The starting design is an antibody Fv modelled against a PAS domain-containing protein from Dietzia timorensis. It sits mainly on one target helix and the loop that follows it. Every structure here is computed, and each verdict on binding comes from a prediction of the interface, not from a measurement.

Target sequence: MPMVVFNHQGVIIDVNDAFADVLGRLRGDLLGIPGRDLGFVNVESKLDDALLWLFAGVTESLSVCCQLTSGEGLPVWTEMHMSVSIGRDHSEVLAIVQDRTDEMWDSGSSRDFGS

Starting design: VH: QVQLQESGPGLVKPSETLSLTCTVSGGTGPLRSLNWGWIRQPPGKGLEWIGSIDSSGSTNYNPSLKSRVTISVDTSKNQFSLKMNSMTAADTAVYYCARLFRFFDFYDDDDDYYLFLYWGQGTLVTVSS VL: QSALTQPPSVSGAPGQRVAISCTGSSANIGVGNNVHWYQQLPRTAPKLLIYGSKRRVSGVPDRFSGSQSGTSASLVITGLQPEDEADYFCQSYDNSLGAYVFGTGTKVTVL

HC and LC mark the binder's heavy and light chains, each numbered sequentially rather than by an antibody scheme. In CDR-H3, HC F101, F104 and L115 gather around target W53, while HC R102 forms salt bridges with target E44 and D49. In CDR-H1, HC L31 lies against target Q9, G10, L51 and L52. HC L117 and LC Y51 meet target V58, whose backbone hydrogen-bonds to that of LC S58. Each step edits the best design so far, called the template.

## Step 1: HC F103Y

Is HC F103Y, in CDR-H3, a gain-of-affinity edit?

Result: Yes, predicted affinity improves. The phenylalanine only grazes target W53, whereas the tyrosine settles against it. Tyrosine keeps the aromatic ring and adds a polar tip, which may suit a partly exposed spot beside the tryptophan. The edit joins the template.

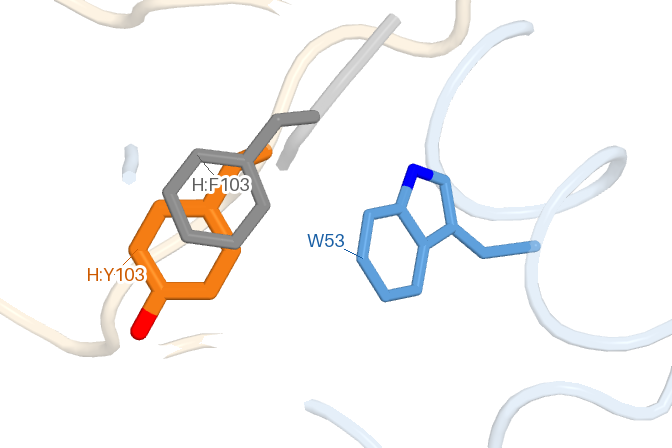
HC F103Y beside target W53, with the old side chain in gray, the new one in orange and the target in blue. These views use one predicted model apiece and draw its polar contacts as dashes; some don't hold up in repeat predictions, and the text doesn't count them.

## Step 2: LC V57Y

Should LC V57Y, in CDR-L2, be avoided?

Result: Yes, predicted binding drops sharply. The valine rests against target V58, a pairing of two small hydrophobic side chains. With tyrosine, the binder cannot be placed reliably, so there are no new contacts to read. A rigid ring may be too bulky beside this target loop. The template stays as it is.

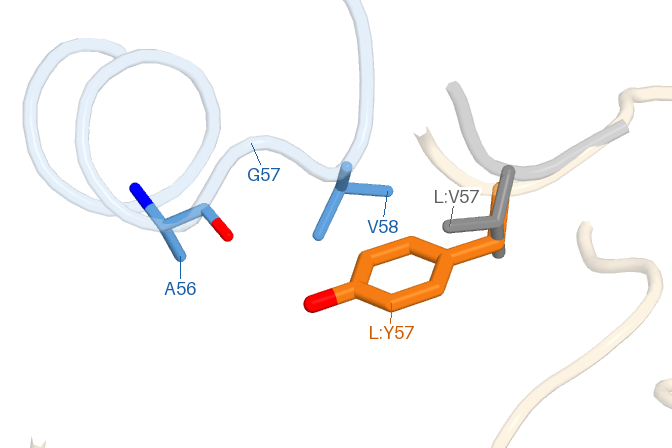
LC V57Y laid onto the earlier design's pose, near target A56, G57 and V58.

## Step 3: HC L31D, D105L and L115Y

Do HC L31D in CDR-H1 and HC D105L and L115Y in CDR-H3 reduce the binder's affinity for the target?

Result: Yes, they are predicted to reduce it greatly. In the template, HC L31 touches target Q9, L51 and L52, HC L115 leans on target W53, and HC D105 has no lasting contact. The variant has no dependable pose. Putting a charge against two target leucines is a plausible cost, but the three edits cannot be separated. None is kept.

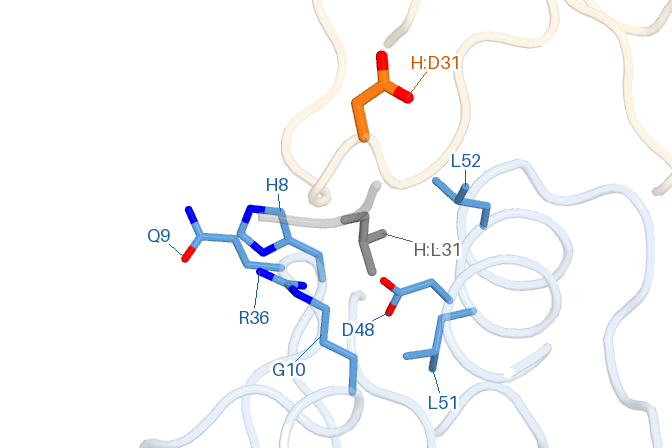
HC L31D laid onto the earlier design's pose, with nearby target residues including Q9, L51 and L52.

## Step 4: HC Y103N, HC D112N and LC V57F

Do HC Y103N and D112N in CDR-H3, with LC V57F, improve complementarity at the interface?

Result: No, modelled binding is far worse, and the pose is uncertain. HC Y103N removes the ring that lies on target W53, while HC D112 has no steady partner to lose. LC V57F again puts an aromatic ring where valine meets target V58. That echoes step 2, although losing the tyrosine could matter too. The template is unchanged.

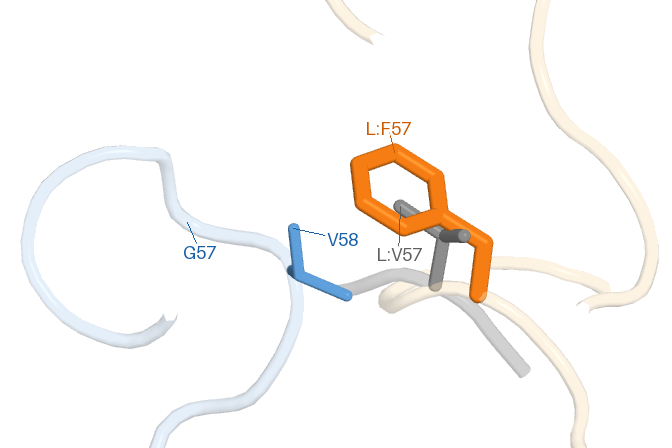
LC V57F beside target G57 and V58.

## Step 5: HC S33K

Does HC S33K, in CDR-H1, bring a gain in affinity?

Result: No, predicted affinity is about the same. The serine makes no consistent contact, and the lysine only brushes target E44 and D49. The charges are complementary, but a flexible lysine that forms no firm salt bridge probably earns little. The serine stays.

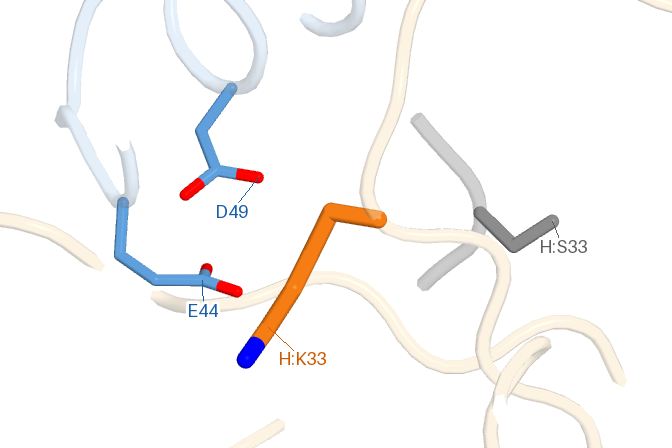
HC S33K near target E44 and D49.

## Step 6: HC Y107L

Should HC Y107L, in CDR-H3, be avoided?

Result: Not necessarily; it is roughly neutral in the prediction. The tyrosine skims target E79 and F113, whereas the leucine fits against target S63, V64 and E79. Meanwhile, neighbouring HC F106 loses its contact with target S63, so gain and loss may cancel. The edit is not carried forward.

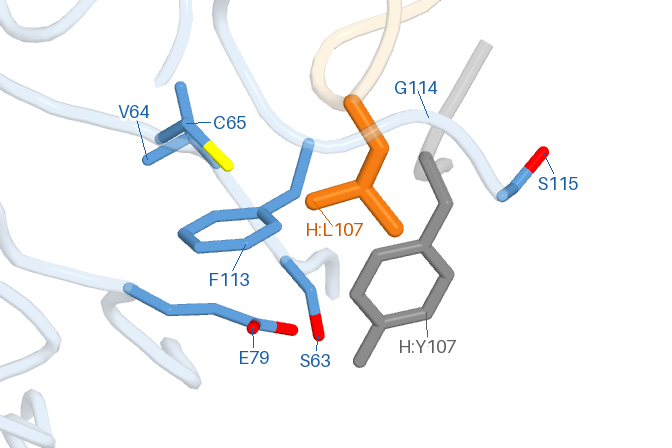
HC Y107L among target residues including S63, V64, E79 and F113.

## Step 7: HC L115T

Does HC L115T, in CDR-H3, lower affinity for the target?

Result: No, it leaves computed affinity about where it is. Leucine and threonine both sit against target W53, which suggests that a smaller, more polar side chain can supply this contact. With nothing gained, the template keeps its leucine.

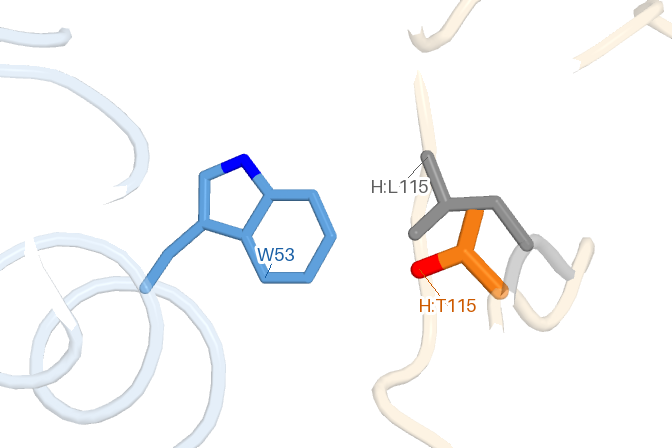
HC L115T beside target W53.

## Step 8: HC R32F, HC L117V and LC V57R

Do HC R32F in CDR-H1, HC L117V in CDR-H3 and LC V57R in CDR-L2 make a better match with the target?

Result: Yes, predicted binding improves greatly. HC R32 makes a backbone hydrogen bond to target D48, but also presses against target R36, bringing two positive charges together. Phenylalanine removes that pairing and lies on hydrophobic target L52. HC V117 retains the leucine's contact with target V58.

LC R57 also keeps its predecessor's contact with target V58 and adds a hydrogen bond to the backbone of target A56. Its flexible chain may fit where the rings of steps 2 and 4 apparently do not. No single edit can take the credit, and all three enter the template.

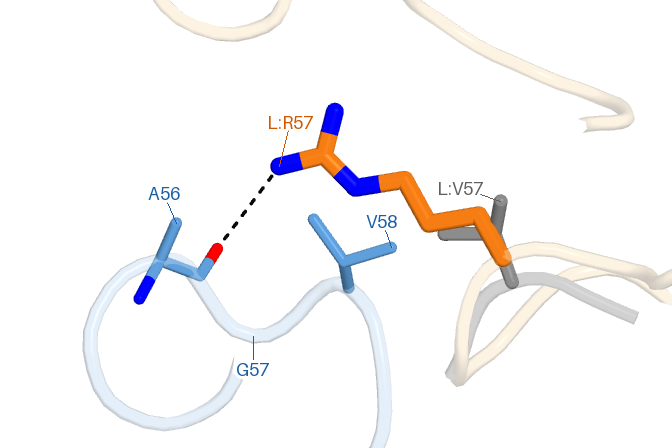
LC V57R beside target A56, G57 and V58.

## Step 9: HC T28P, F101L and F104S

Is HC T28P in CDR-H1, with HC F101L and F104S in CDR-H3, a gain-of-affinity combination?

Result: No, it reduces predicted affinity. HC T28 hydrogen-bonds to target Q9, whereas the proline makes only glancing contact with target Q9 and R36. HC L101 holds on to target L52 and W53 but gives up A56. HC F104 spans target K46, D49, A50 and W53, and serine keeps none of those contacts.

The binder shifts, with HC L31 leaving target Q9, D48 and L52, and HC F106 moving onto target W53. Losing the ring at HC 104 is a plausible cause, though this step alone cannot show it. The template stands.

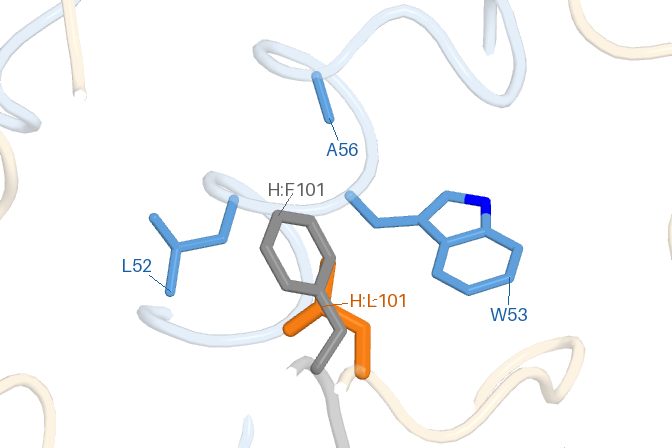
HC F101L with target L52, W53 and A56.

## Step 10: HC T28P, F101L and F106S

Should HC T28P and F101L be avoided when their companion is HC F106S, in CDR-H3?

Result: No, this set boosts predicted binding. HC P28 trades the threonine's hydrogen bond for close contact with target Q9 and P34, plus a backbone hydrogen bond to target R36. HC L101 touches target D49, L52 and W53, letting go of A56. HC F106S gives up a contact with target S63.

The pose shifts here too. HC L31 loses its contacts, HC V2 and R99 reach target L52, and HC R99 forms a salt bridge with target D49. Steps 9 and 10 differ only in which phenylalanine becomes serine, so the ring at HC 104 appears more valuable than the one at HC 106. All three edits pass into the template.

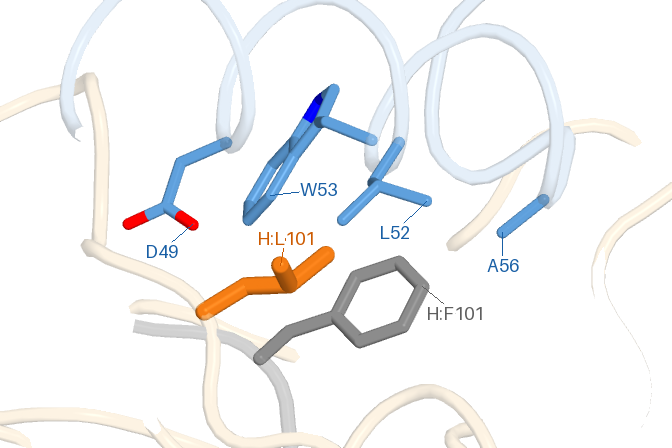
HC F101L with target D49, L52, W53 and A56.

## Step 11: HC L31S, HC D111R and LC S53N

Do HC L31S in CDR-H1, HC D111R in CDR-H3 and LC S53N in CDR-L2 reduce affinity?

Result: Yes, computed affinity falls. None of these positions has a stable target contact in the template. Afterwards only HC S31 does, hydrogen-bonding to the backbone of target Q9 and, through its own backbone, to target R36.

The binder moves, bringing HC P28 from target Q9 to L52. HC V2 comes off target L52, and the salt bridge between HC R99 and target D49 breaks. These losses may outweigh the new bonds. The edits are dropped.

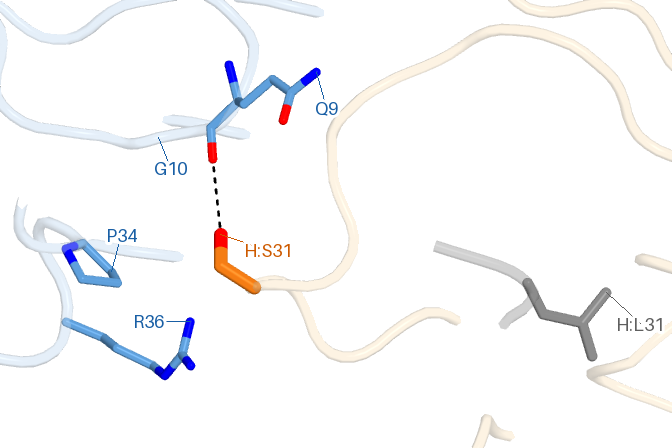
HC L31S near target Q9, G10, P34 and R36, with the old binder laid onto the new pose.

## Step 12: HC S33K, HC S55N and LC R55K

Do HC S33K in CDR-H1, HC S55N in CDR-H2 and LC R55K in CDR-L2 improve complementarity?

Result: No, modelled binding worsens. Unlike in step 5, HC S33 now hydrogen-bonds to target D48, and lysine replaces that bond with only a light touch on target D48 and L52. The other two positions have no regular contact before or after. The salt bridge to target D49 passes from HC R99 to HC R102.

The lysine may cost more now that the serine has a role, although its companions prevent a firm conclusion. The template is retained.

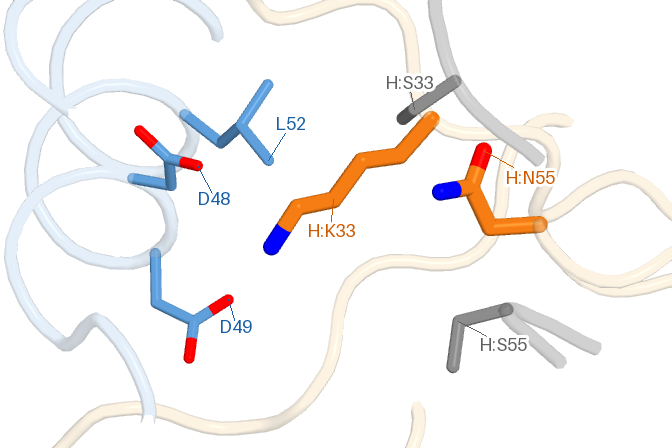
HC S33K and S55N with target D48, D49 and L52, the old binder laid onto the new pose.

## Step 13: HC L31S

Is HC L31S on its own a gain-of-affinity edit?

Result: No, predicted affinity falls steeply. The leucine has no persistent target contact, and the serine adds a backbone hydrogen bond to target R36. Elsewhere, HC L101 and F104 lose touch with target D49, and HC R99 with target L52, while HC Y103 and LC S58 gain contacts.

The leucine may support the binder's loop shape, but the contacts do not explain the size of the drop, or why it exceeds that of step 11. The leucine remains.

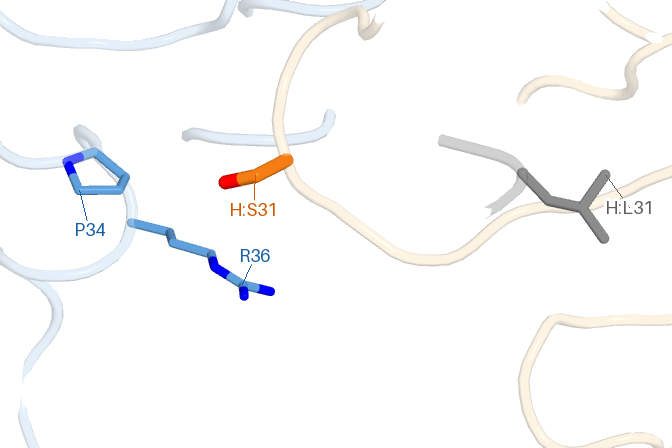
HC L31S near target P34 and R36, with the old binder laid onto the new pose.

## Step 14: HC L101M

Should HC L101M, in CDR-H3, be avoided?

Result: Yes, binding is expected to drop. Methionine meets target D49, L52 and W53 just as leucine does. However, HC V2 and R99 both lose target L52, while LC S58 gains target T59 and E60. The longer, more flexible side chain may seat its neighbours less well on the helix. The edit is not kept.

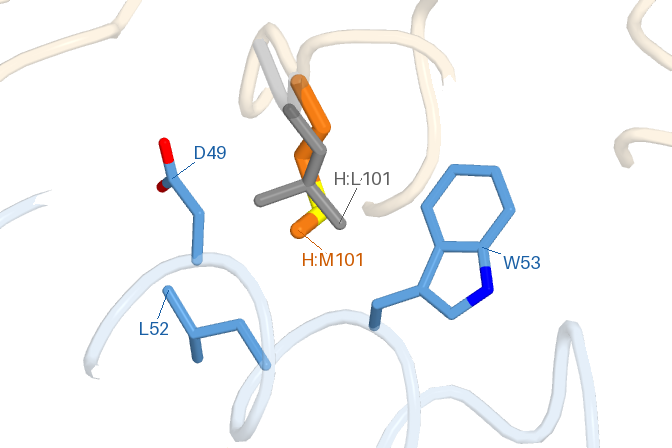
HC L101M beside target D49, L52 and W53.

## What the target wants

The best design is the template from step 10, predicted to bind far better than the start, with a confidently modelled interface. It carries HC T28P, R32F, F101L, F103Y, F106S and L117V, together with LC V57R.

Final design: VH: QVQLQESGPGLVKPSETLSLTCTVSGGPGPLFSLNWGWIRQPPGKGLEWIGSIDSSGSTNYNPSLKSRVTISVDTSKNQFSLKMNSMTAADTAVYYCARLLRYFDSYDDDDDYYLFVYWGQGTLVTVSS VL: QSALTQPPSVSGAPGQRVAISCTGSSANIGVGNNVHWYQQLPRTAPKLLIYGSKRRRSGVPDRFSGSQSGTSASLVITGLQPEDEADYFCQSYDNSLGAYVFGTGTKVTVL

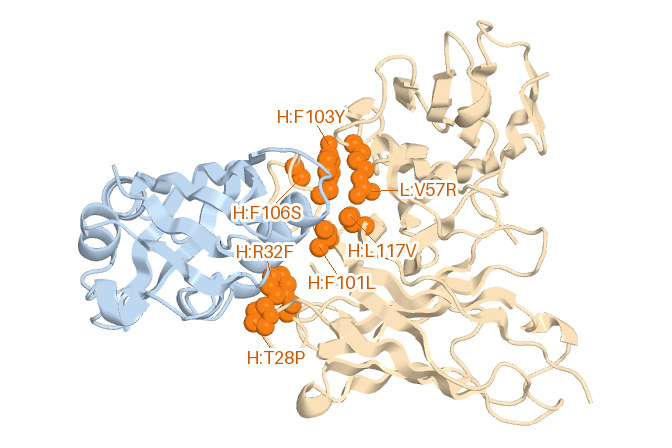
The whole final complex, with the target in pale blue, the binder in pale orange and side chains that differ from the start as orange spheres.

The predictions favor hydrophobic cover for target L52 and W53, supplied by leucine at HC 101, aromatic rings at HC 104, HC 118 and LC 51, and leucine or threonine at HC 115. Tyrosine at HC 103 helps when introduced, although it has no steady contact in the final pose. The helix's acidic residues take polar partners, with HC S33 hydrogen-bonding to target D48 and HC R99 pairing with target D49.

Around target V58, the favored design combines aliphatic contact from HC V117 and LC L48 with hydrogen bonds from LC R57 and S58 to the target backbone. In CDR-H1, it sets proline at HC 28 against target Q9 and P34 and has no positive charge at HC 32 to oppose target R36, though both changes arrive in groups.

The predictions argue against an aromatic ring at LC 57, methionine at HC 101 and, less directly, serine at HC 104. They also favor keeping leucine over a small polar residue at HC 31, even when that leucine no longer rests on the target.